The starting design is an antibody Fv modelled against a nucleotidyltransferase domain-containing protein from Marivirga. Every structure and binding outcome here is a computational prediction, with no assay behind it.

Target: MDRENRNNKGTDIQNALNIAKKYRDVVSDLPHFNELWLFGSFVRGDFHKDSDLDIAVIFDNYQSKMDIQLELMRLRRNIDSRIEPHPFRKVEFNSYNPLIDEIKKYGKVIS

Starting design: VH: DVQLQESGPGLVKPSQSLSLTCSVTGYSISRGRILSWIRQFPGNKLEWMGYIYNDLLTNFNPSLKSRFSITRDTSKNQFFLKLNSVTTEDTATYYCTRTQNRDKYILFWGQGTSVTVSS VL: DIQLTQTTSSLSASLGDRVTISCRASQDADNRLNWYQQKPDGTVKLLIYYASNLHSGVPSRFTASGSGRDYSLAISNLEQEDIATYFCQQYWSLTWTFGGGTKLEIK

Predicted complex (target, then binder):
């Protein structure tokens, strides 16, 4: 049980990274796309099989957060339904903010 | 090969609407593409008018927002410019273009179509 | 919005010369700056993207540099085919803008 759980967590993290890479390849076609980060429970190691894949998607800018959110949710459909996209403007992502500090401290940029 | 070709009237009277068509060959616009209209005034100044990525995600130059729109017909692989209430200041060569999605540069330019706004 | 200023609107040079074309942004463009060549017949081609990257097929005598607000395009060993107008373009802001252009002539 303990060894199997350690292997499953390592495999789950690698699977999350692979899913994030597939998502990055699709969303990088969006207007003003900048960069993408995996964060949240998968990166902190407190995930379970039903956990969301929290993905920060950074744009240089966008007009409507609602519209970009809808498109980001549409784009996950052919990849993984656990993806939870969080759009940010670059100026917003460069600001001092506890959530953004957490993403930058514990998150992983997907290149 | 990817080609974009503008078509429409070369002469429009002031206060009327300008409508132009961009016909696209070599790729499908039904997938999300950054498709723009750009105009070049006498004296060579270039102005980006706006883009459409899909029917949800659009971005228009604020100076034109209330007069300008872009639409698409994906079944004909065409996109369109409409500019309302034109004046002589709208006299220009109009280009339809496609921006490379990943690297965000304008890769494909149409040949341009000259539009004169005159009484 | 970010305005781009190309202070030299017209430039005359000789075959084999090196010329430099400047582009200054009204605020930091964070390297989201491209360079285009427009030939006398009106055709437009990409030269440089993301401030300094040479587009595939563009001769290596074209180079570019800059950051922040100040960008430049350099053309070494000028050839007859380089007769054109050169435009910078930024895509950092939601409203994309072009510089006013620099017309290059060979004397």
């Amino acid at each position: 049980m303990d060894r199997e759980n350690r292997n499953n967590k390592g495999t789950d993290i690698q699977n999350a990274l692979n899913i994030a890479k597939k998502y990055r390849d699709v969303v990088s076609d969006l207007p003003h796309f900048n960069e993408l980060w995996l964060f949240g429970s998968f990166v902190r190691g407190d995930f379970h099989k039903d956990s969301d894949l929290d993905i920060a998607v950074i744009f240089d800018n966008y007009q409507s957060k609602m519209d970009i959110q809808l498109e980001l949710m549409r784009l996950r459909r052919n990849i993984d339904s656990r993806i939870e996209p969080h759009p940010f403007r670059k100026v917003e992502f460069n600001s001092y903010n506890p959530l953004i500090d957490e993403i930058k401290k514990y998150g992983k940029v997907i290149s | 090969d990817v080609q974009l070709q503008e078509s429409g009237p070369g002469l429009v009277k002031p206060s009327q609407s300008l409508s132009l068509t961009c016909s696209v060959t070599g790729y499908s616009i039904s997938r999300g593409r950054i498709l723009s209209w750009i105009r070049q005034f006498p004296g060579n100044k270039l102005e980006w008018m706006g883009y459409i990525y899909n029917d949800l995600l659009t971005n228009f130059n604020p100076s034109l927002k209330s007069r300008f729109s872009i639409t698409r017909d994906t079944s004909k692989n065409q996109f369109f410019l409409k500019l309302n209430s034109v004046t002589t200041e709208d006299t220009a060569t109009y280009y339809c273009t496609r921006t490379q999605n990943r690297d965000k540069y304008i890769l494909f330019w149409g040949q341009g179509t000259s539009v004169t706004v005159s009484s | 919005d970010i305005q781009l200023t190309q202070t030299t609107s017209s430039l005359s040079a000789s075959l084999g010369d090196r010329v430099t074309i400047s582009c200054r942004a009204s605020q930091d463009a964070d390297n989201r700056l491209n360079w285009y060549q427009q030939k006398p017949d009106g055709t437009v081609k990409l030269l440089i993207y993301y401030a300094s990257n040479l587009h595939s097929g563009v001769p290596s005598r074209f180079t570019a540099s800059g950051s922040g607000r100040d960008y430049s395009l350099a053309i070494s060993n000028l050839e007859q085919e380089d007769i054109a107008t050169y435009f910078c373009q930024q895509y950092w802001s939601l409203t994309w803008t072009f510089g006013g252009g620099t017309k290059l002539e060979i004397k």

Numbering runs sequentially along each chain, and binder residues are marked VH or VL. The Fv surrounds the target loop carrying P31 and H32. VH I34, Y51 and Y53 rest on P31, while VH L56 and L57 meet the target helix around D67. VL R32, W92 and L94 cover the target's D60 to Y62 stretch, with VL W92 also reaching K90. Each design is compared with the baseline, the best so far.

Q: Would you keep or drop a design with G to P at VH position 32 and W to R at VL position 96?

A: Keep it; predicted binding improves, making it the baseline. VL R96 hydrogen-bonds to target H32, where tryptophan only packed. VH position 32 makes no steady contact either way, though proline may stiffen its loop. Either edit could be responsible.

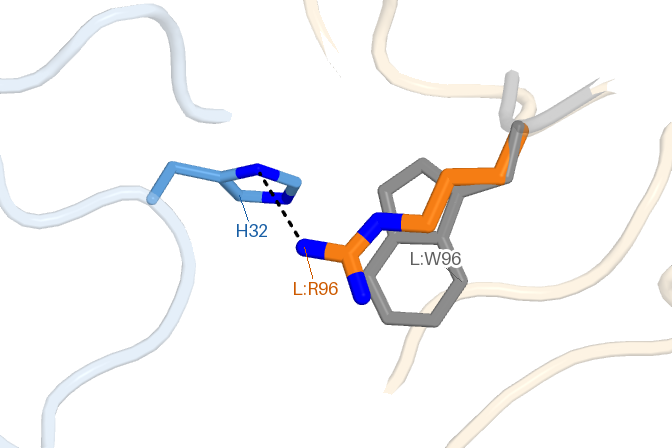
W to R at VL position 96 beside target H32, with the old side chain gray, the new one orange and the target blue. Here and below, any dashes link polar atoms that lie close in one sampled model; the text goes by what most predictions agree on, which may be fewer bonds.

Q: If we introduce R to M at VL position 32, should we expect improvement?

A: No, expect a steep decline. The arginine forms a salt bridge with target D60, despite the like-charged K90 nearby. With neutral methionine, no reliable binding arrangement emerges, suggesting that the charge pair matters.

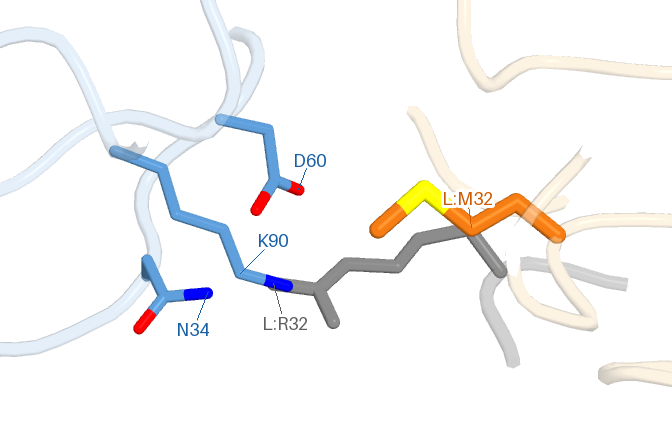
R to M at VL position 32, with target N34, D60 and K90.

Q: Will R to H at VH position 33 let the binder engage more strongly?

A: No, about as strongly in the prediction, so the baseline stays. Histidine gives up arginine's salt bridge to target D29, which appears dispensable, although a new hydrogen bond from VH N59 to target Q63 may compensate.

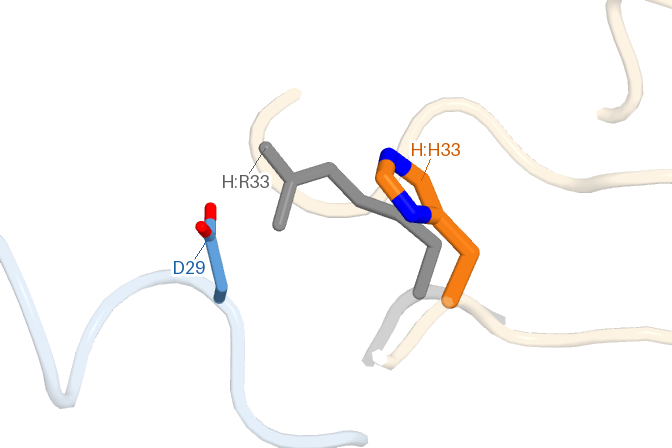
R to H at VH position 33, with target D29.

Q: Would you keep Y to S at VH position 53 together with L to Y at VH position 56?

A: Drop them; predicted binding suffers badly, with no dependable placement on the target. VH Y53 covers target D29, L30 and P31, and VH L56 touches D67. Serine may leave a gap, or the new tyrosine may crowd the helix.

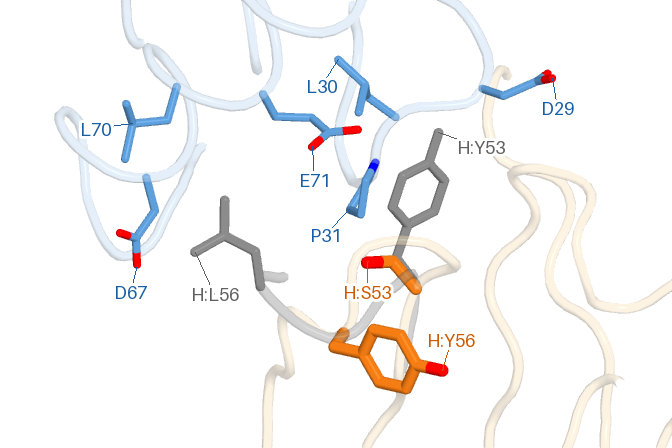
Y to S at VH position 53 and L to Y at VH position 56, overlaid on the baseline pose near target P31 and D67.

Q: Should we expect improvement from Y to F at VH position 53 with R to S at VL position 32?

A: No, expect a decline. Phenylalanine preserves the packing on target D29, L30 and P31, but serine cannot pair with D60. The missing salt bridge is a plausible cause, though the paired edits leave that open.

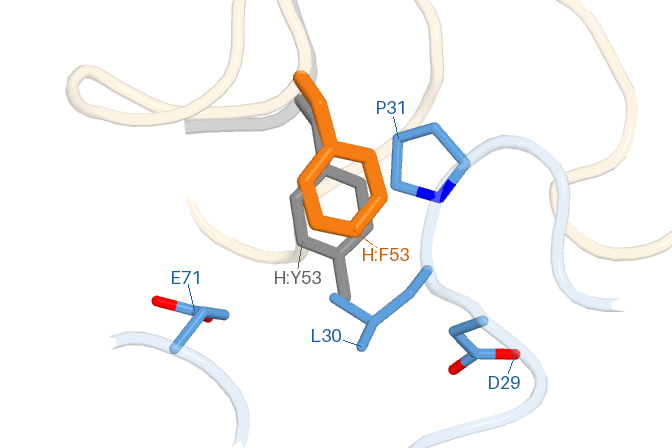
Y to F at VH position 53, with target D29, L30, P31 and E71.

Q: Will N to Y at VH position 54 and R to Y at VL position 32 strengthen engagement?

A: No, it is predicted to be far weaker, and the model finds no convincing fit. Bulky rings replace two polar partners: VH N54, which hydrogen-bonds to target E71, and VL R32, which pairs with D60. Either loss could contribute.

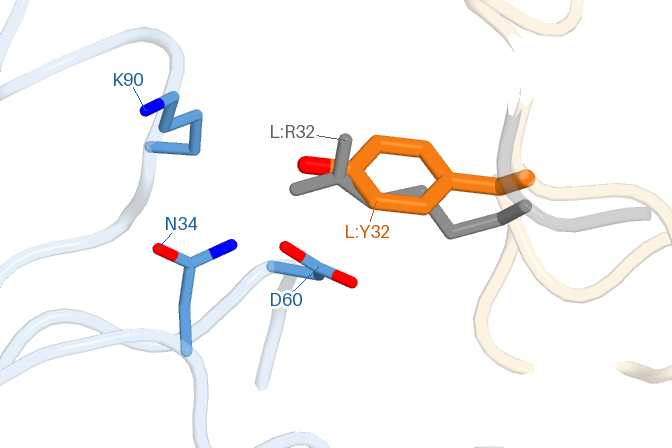
R to Y at VL position 32, overlaid on the baseline pose near target N34, D60 and K90.

Q: Would you keep D to E at VH position 55 with Y to K at VL position 91?

A: Keep them; computed binding improves, giving a new baseline. VH position 55 stays clear of the target, while VL K91 grazes target H32 and D60, whose charge may suit lysine better than tyrosine. VH D103 gains packing on target P31 and a hydrogen bond to H32's backbone, as VH Y51 loses its bond to H32. The gain may therefore be indirect.

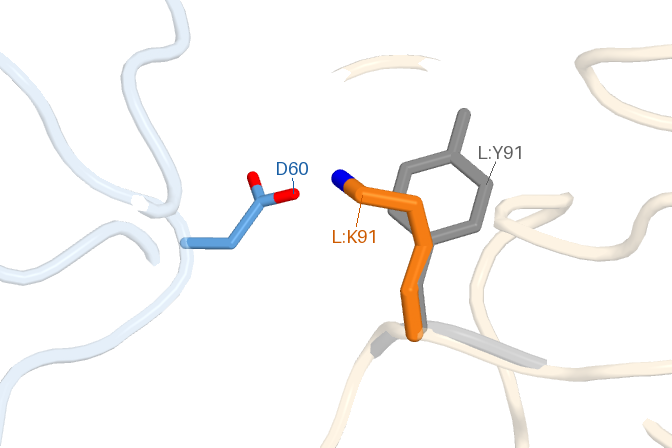
Y to K at VL position 91, with target D60.

Q: If we introduce L to V at VH position 56 and L to Y at VH position 57, should the binder improve?

A: No, expect it to weaken. The leucines together cover target D67, I68, L70 and E71. The shorter valine loses contact, and tyrosine meets P31 and I68 instead. Thinner coverage of the helix probably costs the design.

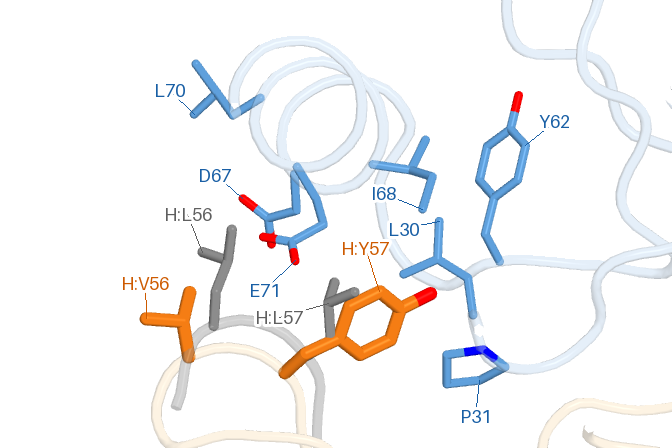
L to V at VH position 56 and L to Y at VH position 57, with target residues including P31, D67 and I68.

Q: Will Y to R at VH position 51 and D to T at VH position 103 make the Fv hold more strongly?

A: No, less strongly in the model. Both original residues rest on target P31, and VH D103 also bonds to H32's backbone. The Fv now sits differently, with VH R51 pairing with target E84 and VH T103 touching D50. These contacts apparently fail to replace the old hold.

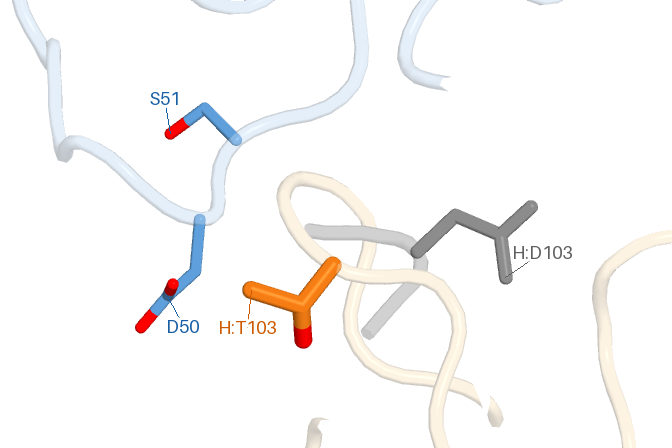
D to T at VH position 103 near target D50 and S51, with the old binder overlaid on the new pose.

Q: Would you keep or drop N to T at VH position 54?

A: Drop it; predicted binding suffers. The hydrogen bond to target E71 disappears, along with VH L56's contact with D67 and VH N59's with Q63. Threonine is polar too, but probably lacks the amide's reach.

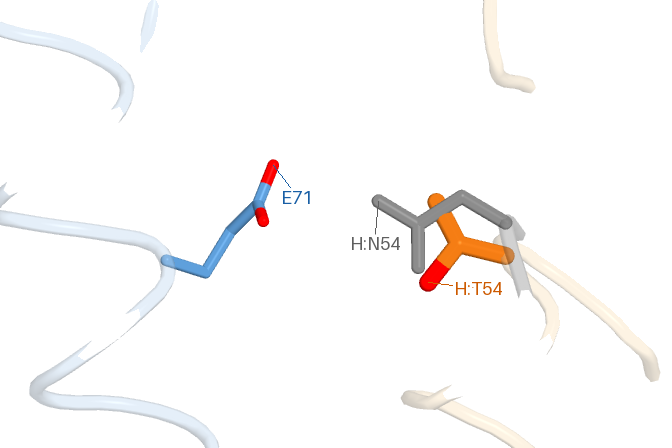
N to T at VH position 54, with target E71.

Q: Should we expect I to V at VH position 34 to help?

A: Yes, improvement is expected, and this becomes the baseline. Valine, one carbon smaller, still packs on target P31, while VH R102 loses a hydrogen bond to target S28. The fit may be easier, but the contacts do not explain the gain.

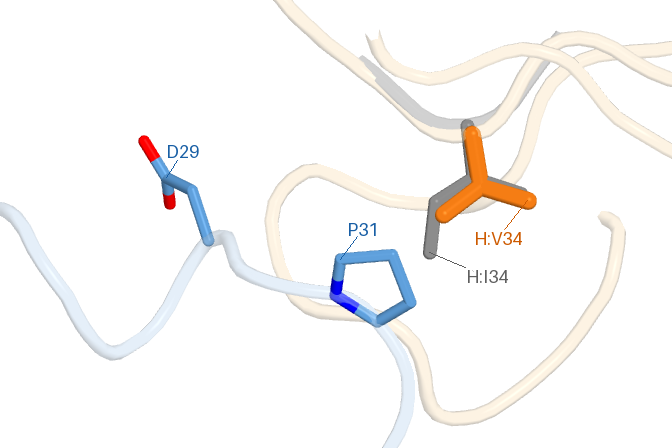
I to V at VH position 34, with target D29 and P31.

Q: Will Y to W at VH position 51 and R to P at VH position 102 tighten binding?

A: No, the prediction is much weaker, with no trustworthy pose. VH Y51 lies against target P31, and VH R102 against S28, near the like-charged R24. Tryptophan may be too large, or proline may distort the binder's loop.

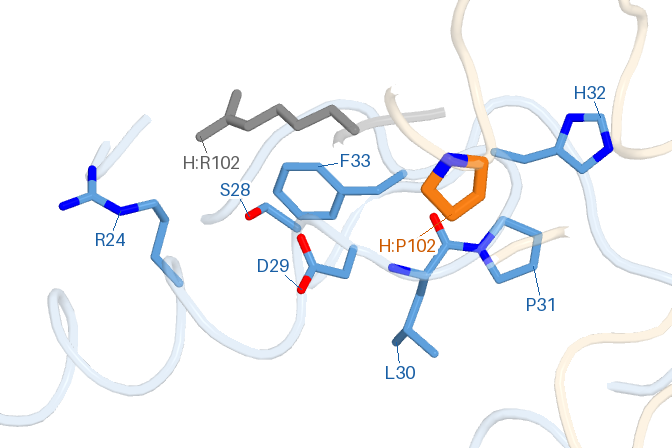
R to P at VH position 102, overlaid on the baseline pose near target R24, S28 and D29.

Q: Would you keep D to E at VL position 30 with W to P at VL position 92?

A: Drop them; computed binding falls sharply. VL D30's salt bridge with target K90 fades to a glancing contact. Tryptophan's broad face covers target D60, K90 and V91, whereas proline only brushes D60 and N61. Both changes loosen contact around K90.

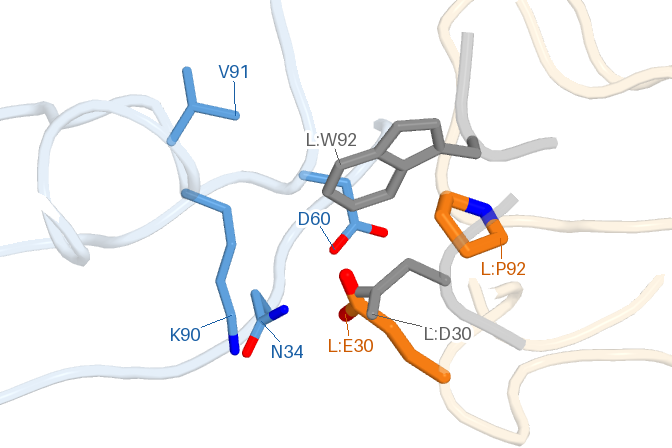
D to E at VL position 30 and W to P at VL position 92, with target D60, K90 and V91.

Q: Should we expect improvement from D to E at VL position 30 with L to Y at VL position 94?

A: No, expect a decline. Tyrosine retains leucine's packing on target N61, Y62 and Q63 and adds a hydrogen bond to R89. However, the bridge to target K90 goes, as does VH N59's contact with Q63. An extra hydrogen bond does not guarantee a better design.

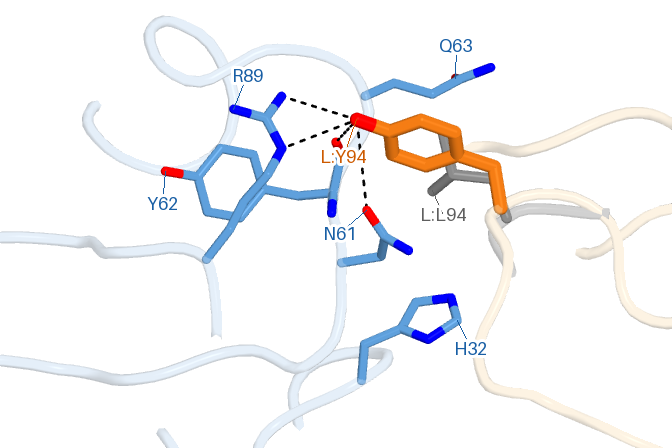
L to Y at VL position 94, with target N61, Y62, Q63 and R89.

Q: Will Q to N at VH position 100 and D to E at VL position 30 let the binder engage more strongly?

A: Yes, more strongly in the prediction, so both edits are kept. Neither new residue steadily touches the target. The bridge to target K90 is lost again, but VL R32 no longer lies near that lysine, perhaps easing repulsion. That bridge thus seems dispensable, casting suspicion on the edits at VL positions 92 and 94 in the earlier declines.

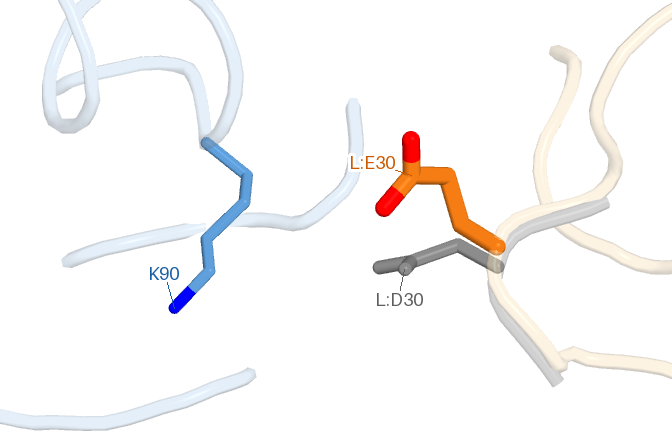
D to E at VL position 30, with target K90.

This design is the best overall, predicted to bind far better than the start, with a confidently modelled interface. It carries VH P32, V34, E55 and N100, and VL E30, K91 and R96.

Final design: VH: DVQLQESGPGLVKPSQSLSLTCSVTGYSISRPRVLSWIRQFPGNKLEWMGYIYNELLTNFNPSLKSRFSITRDTSKNQFFLKLNSVTTEDTATYYCTRTNNRDKYILFWGQGTSVTVSS VL: DIQLTQTTSSLSASLGDRVTISCRASQDAENRLNWYQQKPDGTVKLLIYYASNLHSGVPSRFTASGSGRDYSLAISNLEQEDIATYFCQQKWSLTRTFGGGTKLEIK

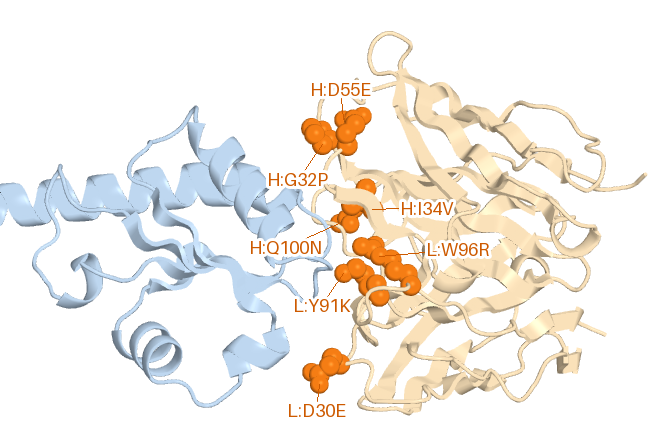
The final complex, with the target pale blue, the binder pale orange and the changed side chains as orange spheres.

The predictions favor surrounding target P31 with a small hydrophobic residue at VH position 34 and aromatic rings at VH positions 51 and 53. The best design offers target H32 hydrogen bonds from VH D103, VL R96 and the backbone of VL K91. Along the target's D67 to E71 helix, the models prefer leucines at VH positions 56 and 57 and asparagine at VH position 54. Target D60 appears to want the positive charge of VL R32, with the broad ring of VL W92 and the leucine at VL position 94 covering the neighboring surface.

The predictions argue against removing that arginine or shortening the reach to target E71. Designs with bulkier rings at VH positions 51, 54, 56 or 57, or proline at VH position 102 or VL position 92, also fare worse, though each carries a second edit. The salt bridges from VH R33 to target D29 and from VL D30 to target K90 look negotiable.